User: What is the target, and where does the binder sit?

Reply: The target is a DUF3598 family protein from Cyanobacteriota. The site spans several strands, their neighbouring loops and a short helix.

User: The target sequence is: MKPDLTEPYVQSDPLNSPYPIPWNWVLETHAELVANQSFGFRYYRSQSLVSPDGKYAAYSRIQLQGQPELYRSRISSVMFIENLQTGHLRIITASSPLANHHNDDKLSGAIAILIPVSWTESSDRLLGRQFEGFFNSSDGSDYAVIWDRNQNTVTTLAPERIHYTNALLLGWSQANPDQVLFQAGELGNEYWPMWSVEPNGYTALTFEDEPMVYGESVEHIWSGSQARW

The starting 91-residue minibinder is: MLSREESKKIAEEFLKLFKKILDKKTYKEIKELFEDDGAFLSLEKAKELIKNLEKGRKRTKDPEIKEVADQVLQFLNMALEDYEESERRRR

This is the structural model for those sequences.
């Protein structure tokens, strides 16, 4: 028996998502920066998610721009989609790297994390979770970022024409594979209804649908700047 | 909190700063990396963009342009490192 102390480090998530952002890495890395007074950039690499047909892999690099106060630090990310036949990379950002150098205080404490969640079963689209929030706020919500392989285009979806404070991305709809499922509701409520969102944004309440995810995570995916395979 | 659209608008404003230090072709290629219909980046193109942006960075005395250039260079170098690792895995 391999000692289970080598099991992957479980990440906390601000929304209790089934696809957690590396929140514990953020907090622990910032604590290290403070303890060592070595402020600057730190990077996290997500797991790679291979398409069902084996032809693409998606992963993210997440940047913490650390400040002495956590609430003034910033997080941005880049999701890469690698064509496994050519090695070429498609770059998809939650926040542009250029926006992180903006000197406007309204970007202080911003969190923008984009991670791959699922391919479609046919491998023709990739779904990413874009979490946006601030360090000193209970505000936080998910967007769906979808790369369409055939058109090589990126779109962003969230529930529309409903009232909510928070949205939580769940995955692809089993009932309607072109649609994305969210839970969305108001902060403080015990229960958030499930909503389906069409590619054009049309949002409908749903009761009997199930979220689906497809693709293979690489077994040796690490949760830190130093870890590999 | 900035939306994805607001973040892209800010990035476009900062990309205009690169017009001062890059030729038109390099500027256009860097701008296109961040668009919703952006192209895939090859290893050779990544190396080319890094080289040209480093040259532009060295020529400017504007600290804001240097900082923005450094951020873009960091992401391009990460892509290069990841590309090289991906090439090893494909063998």
């Amino acid at each position: 028996m391999k000692p289970d102390l080598t099991e992957p480090y479980v990440q906390s998530d601000p929304l209790n998502s089934p696809y957690p952002i590396p929140w514990n890495w953020v907090l622990e890395t910032h604590a290290e920066l403070v303890a060592n007074q070595s402020f600057g950039f730190r990077y996290y690499r997500s797991q790679s998610l291979v398409s069902p047909d084996g032809k693409y892999a998606a992963y993210s690099r997440i940047q913490l721009q650390g400040q002495p106060e956590l609430y003034r630090s910033r997080i941005s990310s880049v999701m890469f989609i690698e064509n496994l036949q050519t090695g070429h990379l498609r770059i998809i950002t939650a926040s542009s790297p250029l926006a992180n150098h903006h000197n406007d205080d309204k970007l202080s404490g911003a969190i923008a994390i984009l991670i791959p969640v699922s391919w479609t079963e046919s491998s023709d689209r990739l779904l990413g979770r874009q979490f946006e929030g601030f360090f000193n706020s209970s505000d936080g919500s998910d967007y769906a970022v979808i790369w369409d392989r055939n058109q090589n285009t990126v779109t962003t979806l969230a529930p529309e024409r409903i009232h909510y404070t928070n949205a939580l991305l769940l995955g692809w709809s089993q009932a309607n594979p072109d649609q994305v499922l969210f839970q969305a509701g108001e902060l403080g409520n015990e229960y958030w209804p499930m909503w389906s969102v069409e590619p054009n944004g049309y949002t409908a309440l749903t009761f009997e649908d199930e979220p689906m995810v497809y693709g293979e995570s690489v077994e040796h995916i690490w949760s830190g700047s130093q870890a590999r395979w | 909190m900035l939306s994805r659209e607001e973040s892209k608008k800010i990035a476009e404003e900062f990309l205009k700063l690169f017009k001062k230090i890059l030729d038109k072709k390099t500027y256009k290629e860097i701008k296109e990396l961040f668009e919703d219909d952006g192209a895939f980046l090859s290893l050779e193109k990544a190396k080319e963009l890094i080289k040209n942006l480093e040259k532009g960075r060295k020529r400017t005395k504007d600290p804001e342009i240097k900082e923005v250039a450094d951020q873009v260079l960091q992401f391009l170098n990460m892509a290069l490192e990841d590309y090289e690792e991906s090439e090893r895995r494909r063998r």

How are changes judged?

Reply: Each step is compared with the parent, the best design so far. All structures and binding effects here are computed rather than measured.

User: What does D36F do?

Reply: D36F ranks far worse. In a binder loop, Asp36 rests against target Val154, and its backbone hydrogen-bonds to Val154 and Arg90. Phenylalanine holds no lasting contact, and the binder shifts.

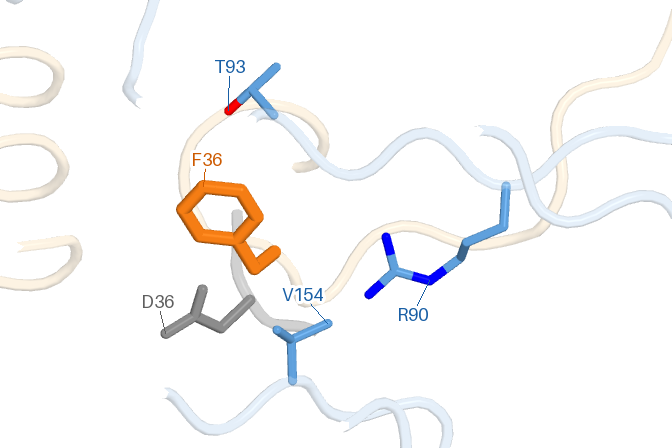
D36F near target Arg90, Thr93 and Val154, with the old side chain gray, the new one orange and target residues blue. Dashes in these pictures mark polar contacts in a single prediction; the text follows the consensus of the predictions, so the two can differ.

User: And F40I, in the same loop?

Reply: Predicted affinity is much lower with F40I. Binder Phe40 nestles among target Tyr56, His88, Leu89, Arg90, Trp147 and Asn152, whereas isoleucine reaches only Arg90. The binder moves and its Asp36 contacts disappear, suggesting that a smaller, branched side chain cannot anchor the loop.

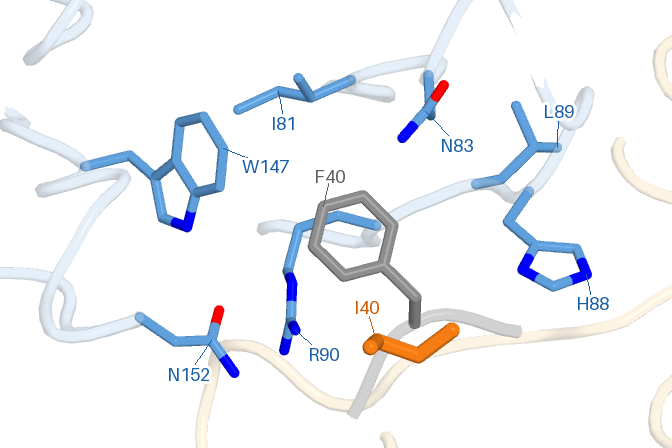
F40I with target His88, Leu89, Arg90 and Trp147.

User: What about G38S?

Reply: G38S is expected to give a much weaker binder. The backbone of binder Gly38 hydrogen-bonds to target Arg90 and Asn152, but the serine variant cannot be placed reliably. The loop may need a shape that glycine adopts most easily.

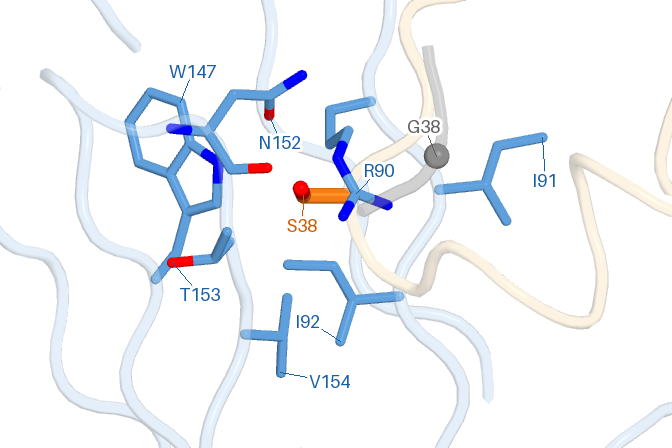
G38S laid onto the parent's pose, near target Arg90 and Asn152.

User: How does F40W fare?

Reply: F40W ranks better and becomes the parent. Tryptophan keeps most of phenylalanine's partners, giving up target Asn152 while reaching Ile81 and Asn83. Its larger ring probably fills this pocket more completely.

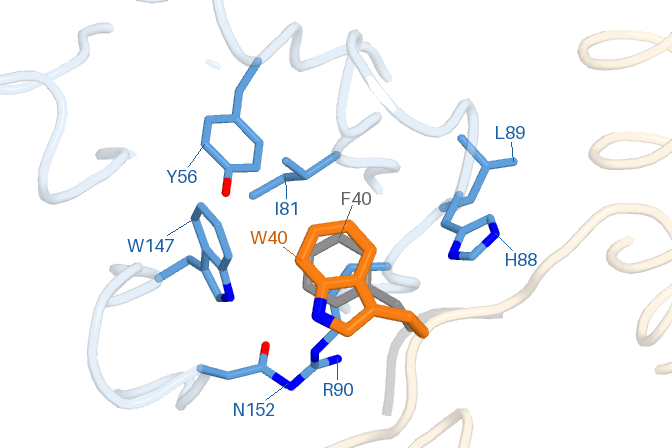
F40W among target Tyr56, Ile81, Arg90 and Trp147.

User: What happens with D82L?

Reply: D82L sharply lowers predicted affinity. Asp82, on binder helix 4, forms salt bridges with target Arg45 and Arg61 and a hydrogen bond with Tyr59. Leucine can supply neither kind of bond, which may be why no dependable binding arrangement emerges.

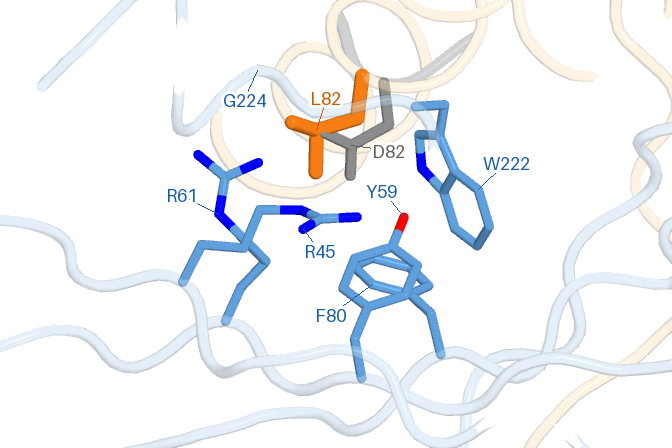
D82L laid onto the parent's pose, beside target Arg45, Tyr59 and Arg61.

User: And G38N?

Reply: G38N ranks far worse. Its backbone still bonds to target Asn152, but target Arg90 loses its hydrogen bonds to binder positions 35, 36 and 38. Together with the serine result, this suggests that a side chain here distorts the loop.

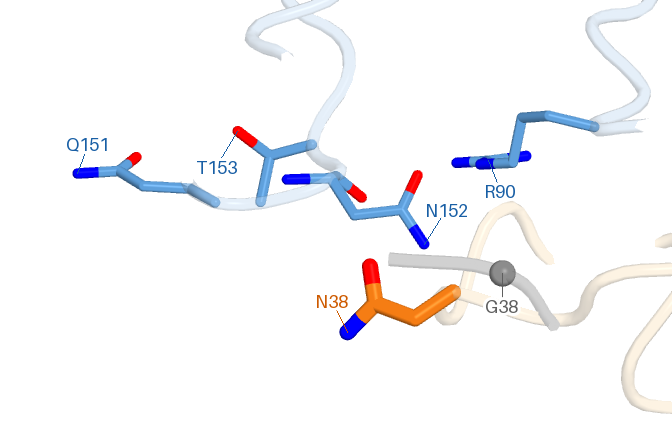
G38N beside target Arg90 and Asn152.

User: What does L33E+D36N do?

Reply: L33E+D36N is expected to be a far weaker binder. Leu33, on binder helix 2, touches target Ile91, while binder Asp36 holds target Arg90 and Val154. Neither replacement maintains a contact, and the binder repositions. The blame cannot be assigned to one change.

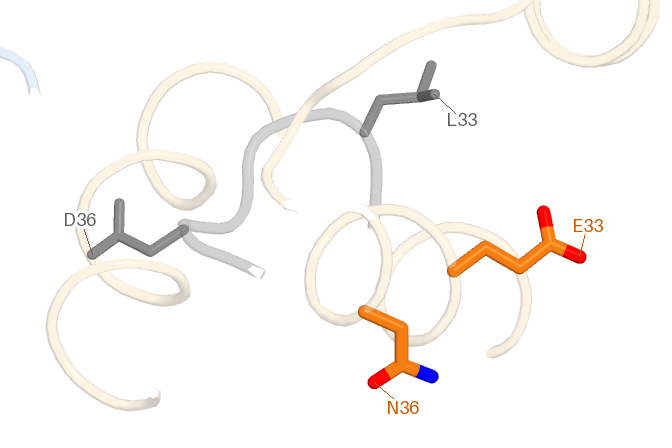
L33E+D36N with the old binder laid onto the new pose, and no target residue close enough to draw.

User: How about D82V?

Reply: Predicted affinity is lower with D82V. Valine still leans on target Tyr59 but loses aspartate's hydrogen bond and salt bridges. Like leucine, it points to a need for negative charge here, though the contacts do not explain its milder penalty.

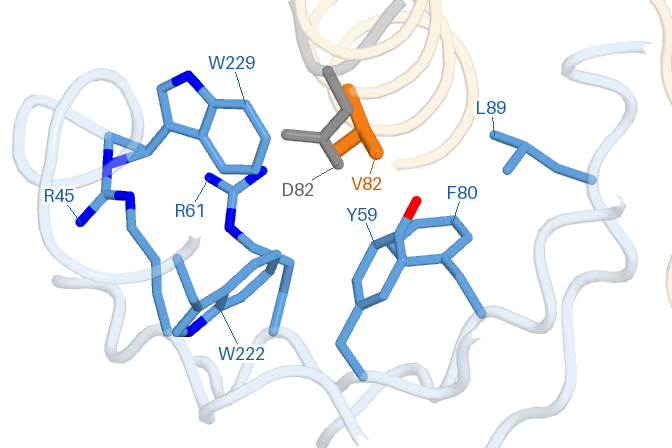
D82V with target Arg45, Tyr59 and Arg61.

User: And D36Q+E81Q?

Reply: D36Q+E81Q ranks about the same, so the parent stays. Binder Gln36 preserves the backbone bonds to target Arg90 and Val154. On helix 4, binder Gln81 replaces a salt bridge to target Arg61 with a hydrogen bond. Neither original charge appears essential.

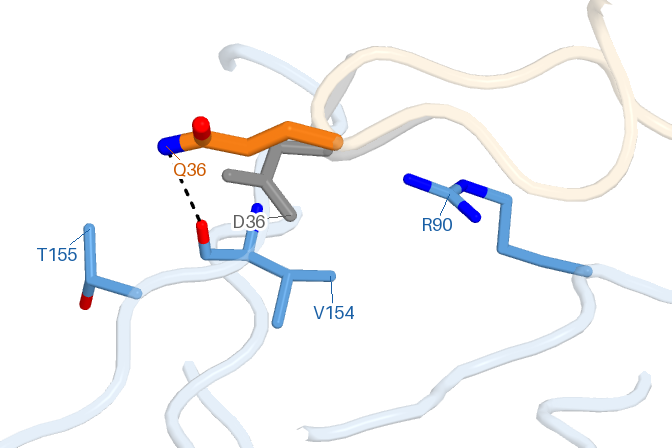
D36Q beside target Arg90 and Val154.

User: What comes of W40Q?

Reply: W40Q has much lower predicted affinity. Binder Trp40 fills the pocket around target Tyr56, Ile81 and Trp147, while the glutamine variant has no reliable placement. A flexible polar side chain presumably cannot replace that broad ring.

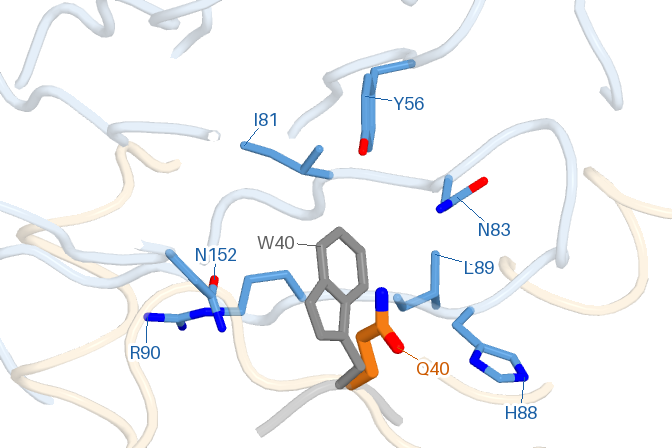
W40Q laid onto the parent's pose, among target Tyr56, Ile81 and Arg90.

User: What does D36F do on this parent?

Reply: D36F ranks worse here. Phenylalanine keeps the backbone bond to target Arg90 and still touches Val154, but the backbone pairing with Val154 is gone. The penalty is smaller than before, perhaps because binder Trp40 steadies the loop.

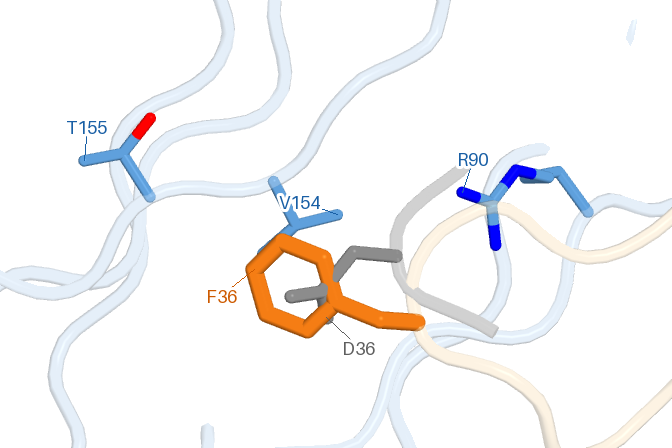
D36F near target Arg90, Val154 and Thr155.

User: And R4P, in helix 1?

Reply: Predicted affinity is higher with R4P, which joins F40W in the parent. Binder Arg4 hydrogen-bonds to target Ala94 and Thr156. Proline gives up those bonds but sits against both residues, plus target Glu132 and Tyr143, while binder Lys8 gains a bond to the backbone of target Thr93. Proline is often comfortable at the start of a helix, and its compact ring may allow a closer fit.

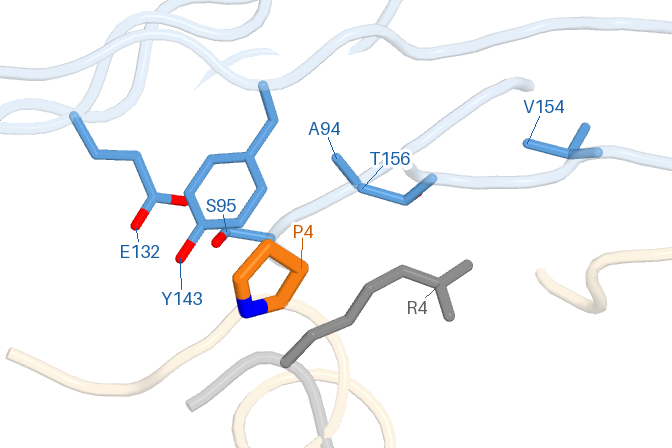
R4P among target Ala94, Glu132, Tyr143 and Thr156.

User: How does P4K+F34L compare?

Reply: P4K+F34L ranks far worse. Binder Lys4 has just a hydrogen bond to target Thr156 in place of proline's packing. On binder helix 2, Leu34 keeps target Leu98 but trades Ile91 for Pro97. Looser packing at either position could be responsible.

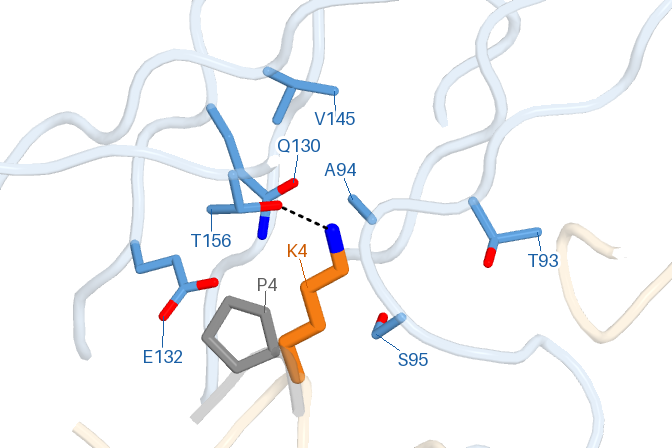
P4K near target Ala94, Glu132 and Thr156.

User: What about F14R+Y83L?

Reply: F14R+Y83L is expected to be a stronger binder, and both changes carry forward. On binder helix 1, Phe14 lies against target Ala99, His101 and His102, whereas arginine hydrogen-bonds to His101 and the Leu98 backbone. On binder helix 4, Tyr83 touches target Gly87, whereas leucine meets His88 and Leu89. The gain may come from the polar bonds, the new packing or both.

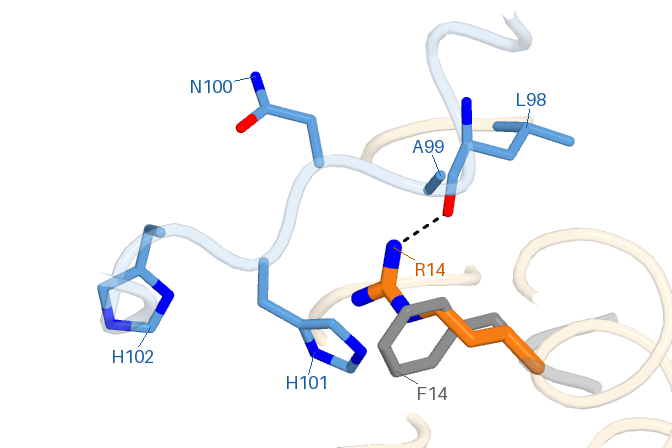
F14R beside target Leu98, Ala99, His101 and His102.

User: And D37G+E85K?

Reply: D37G+E85K leaves predicted affinity about level and is not kept. Binder loop position 37 only grazes the target either way. On helix 4, binder Lys85 loses glutamate's contacts with target Trp222 and Ser223, which suggests they contribute little.

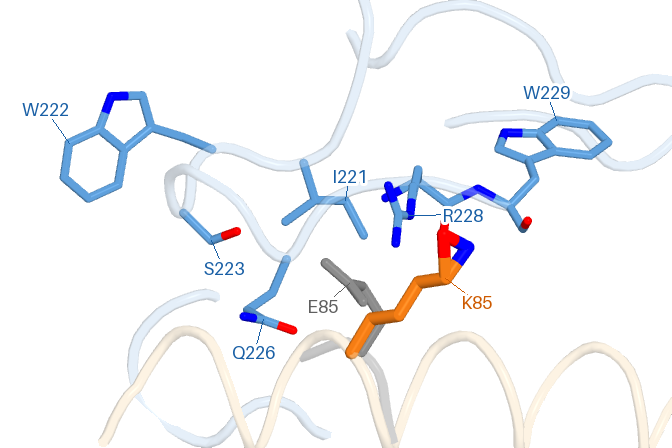
E85K near target Trp222 and Ser223.

User: What does L2A+L33Y do?

Reply: L2A+L33Y roughly ties with the parent, which stays. Shortening binder Leu2, near the chain's start, removes its contact with target Leu107. Binder position 33 only brushes target Arg90 and Ile91 as either residue. Both positions seem peripheral in this parent.

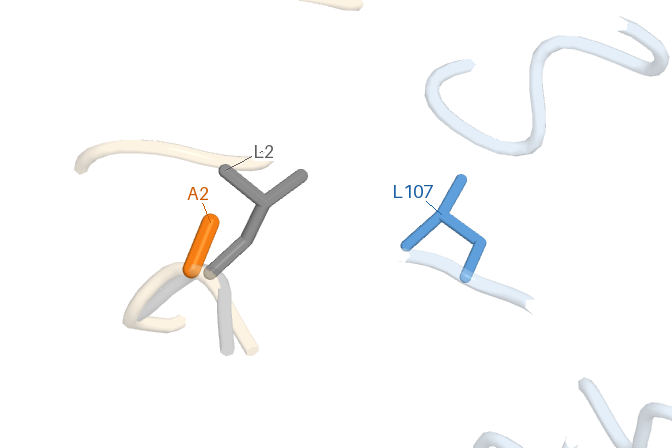
L2A beside target Leu107.

User: How about E67N?

Reply: E67N makes little difference to predicted affinity and is not carried forward. Glu67, on binder helix 4, hydrogen-bonds to target His102, which asparagine scarcely reaches. Water may compete for those bonds, leaving little net benefit.

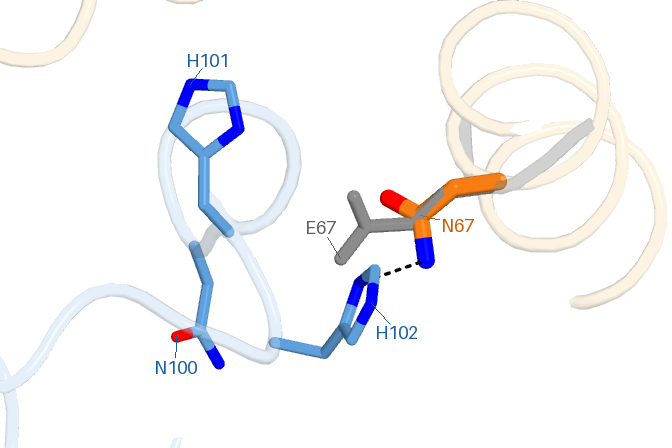
E67N near target Asn100, His101 and His102.

User: And D37T+A79K?

Reply: D37T+A79K ranks far worse. Binder Thr37 settles against target Thr153, which aspartate hardly touches. On helix 4, binder Ala79 faces target Phe80, and lysine extends to Leu89 and Ile91 too. Burying a charge among these nonpolar residues is a plausible cost, although the loop change may also matter.

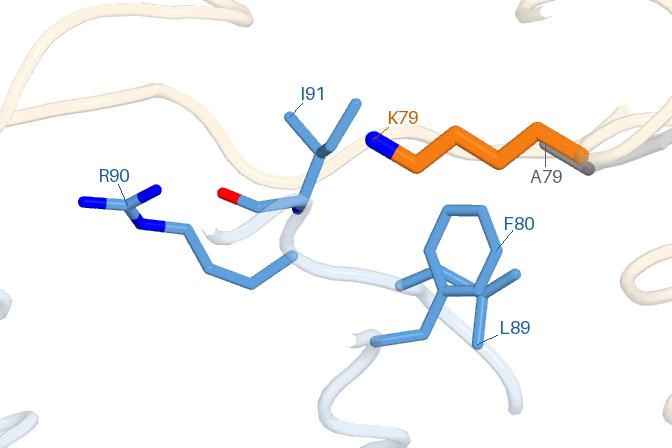
A79K among target Phe80, Leu89 and Ile91.

User: Which design ranks best overall?

Reply: R4P+F14R+F40W+Y83L, which has far higher predicted affinity than the start and a confidently modelled interface. Its sequence is: MLSPEESKKIAEERLKLFKKILDKKTYKEIKELFEDDGAWLSLEKAKELIKNLEKGRKRTKDPEIKEVADQVLQFLNMALEDLEESERRRR

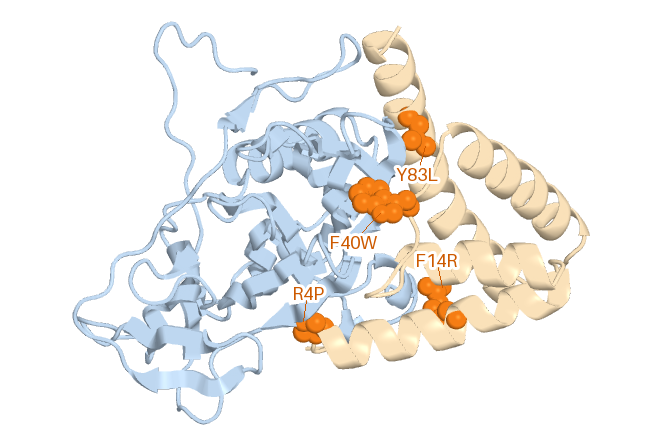
The final complex, with the target pale blue, the binder pale orange and side chains that differ from the start as orange spheres.

User: What does this target want from a binder?

Reply: The predictions favor a loop anchored by a large aromatic at binder position 40, preferably tryptophan. Binder Gly38, and aspartate or glutamine at 36, appear to keep that loop's backbone bonded to target Arg90, Asn152 and Val154.

On the binder's helices, they favor Pro4 against target Ala94 and Tyr143, and Asp82 facing target Tyr59 and Arg61. Binder Arg14 and Leu83 are supported as a pair, while positions 2, 67, 81 and 85 tolerate the replacements tried.

They argue against isoleucine or glutamine at binder position 40, serine or asparagine at 38, phenylalanine at 36 and nonpolar residues at 82. Keeping 79 small and uncharged also looks prudent, though that rests on a combined change.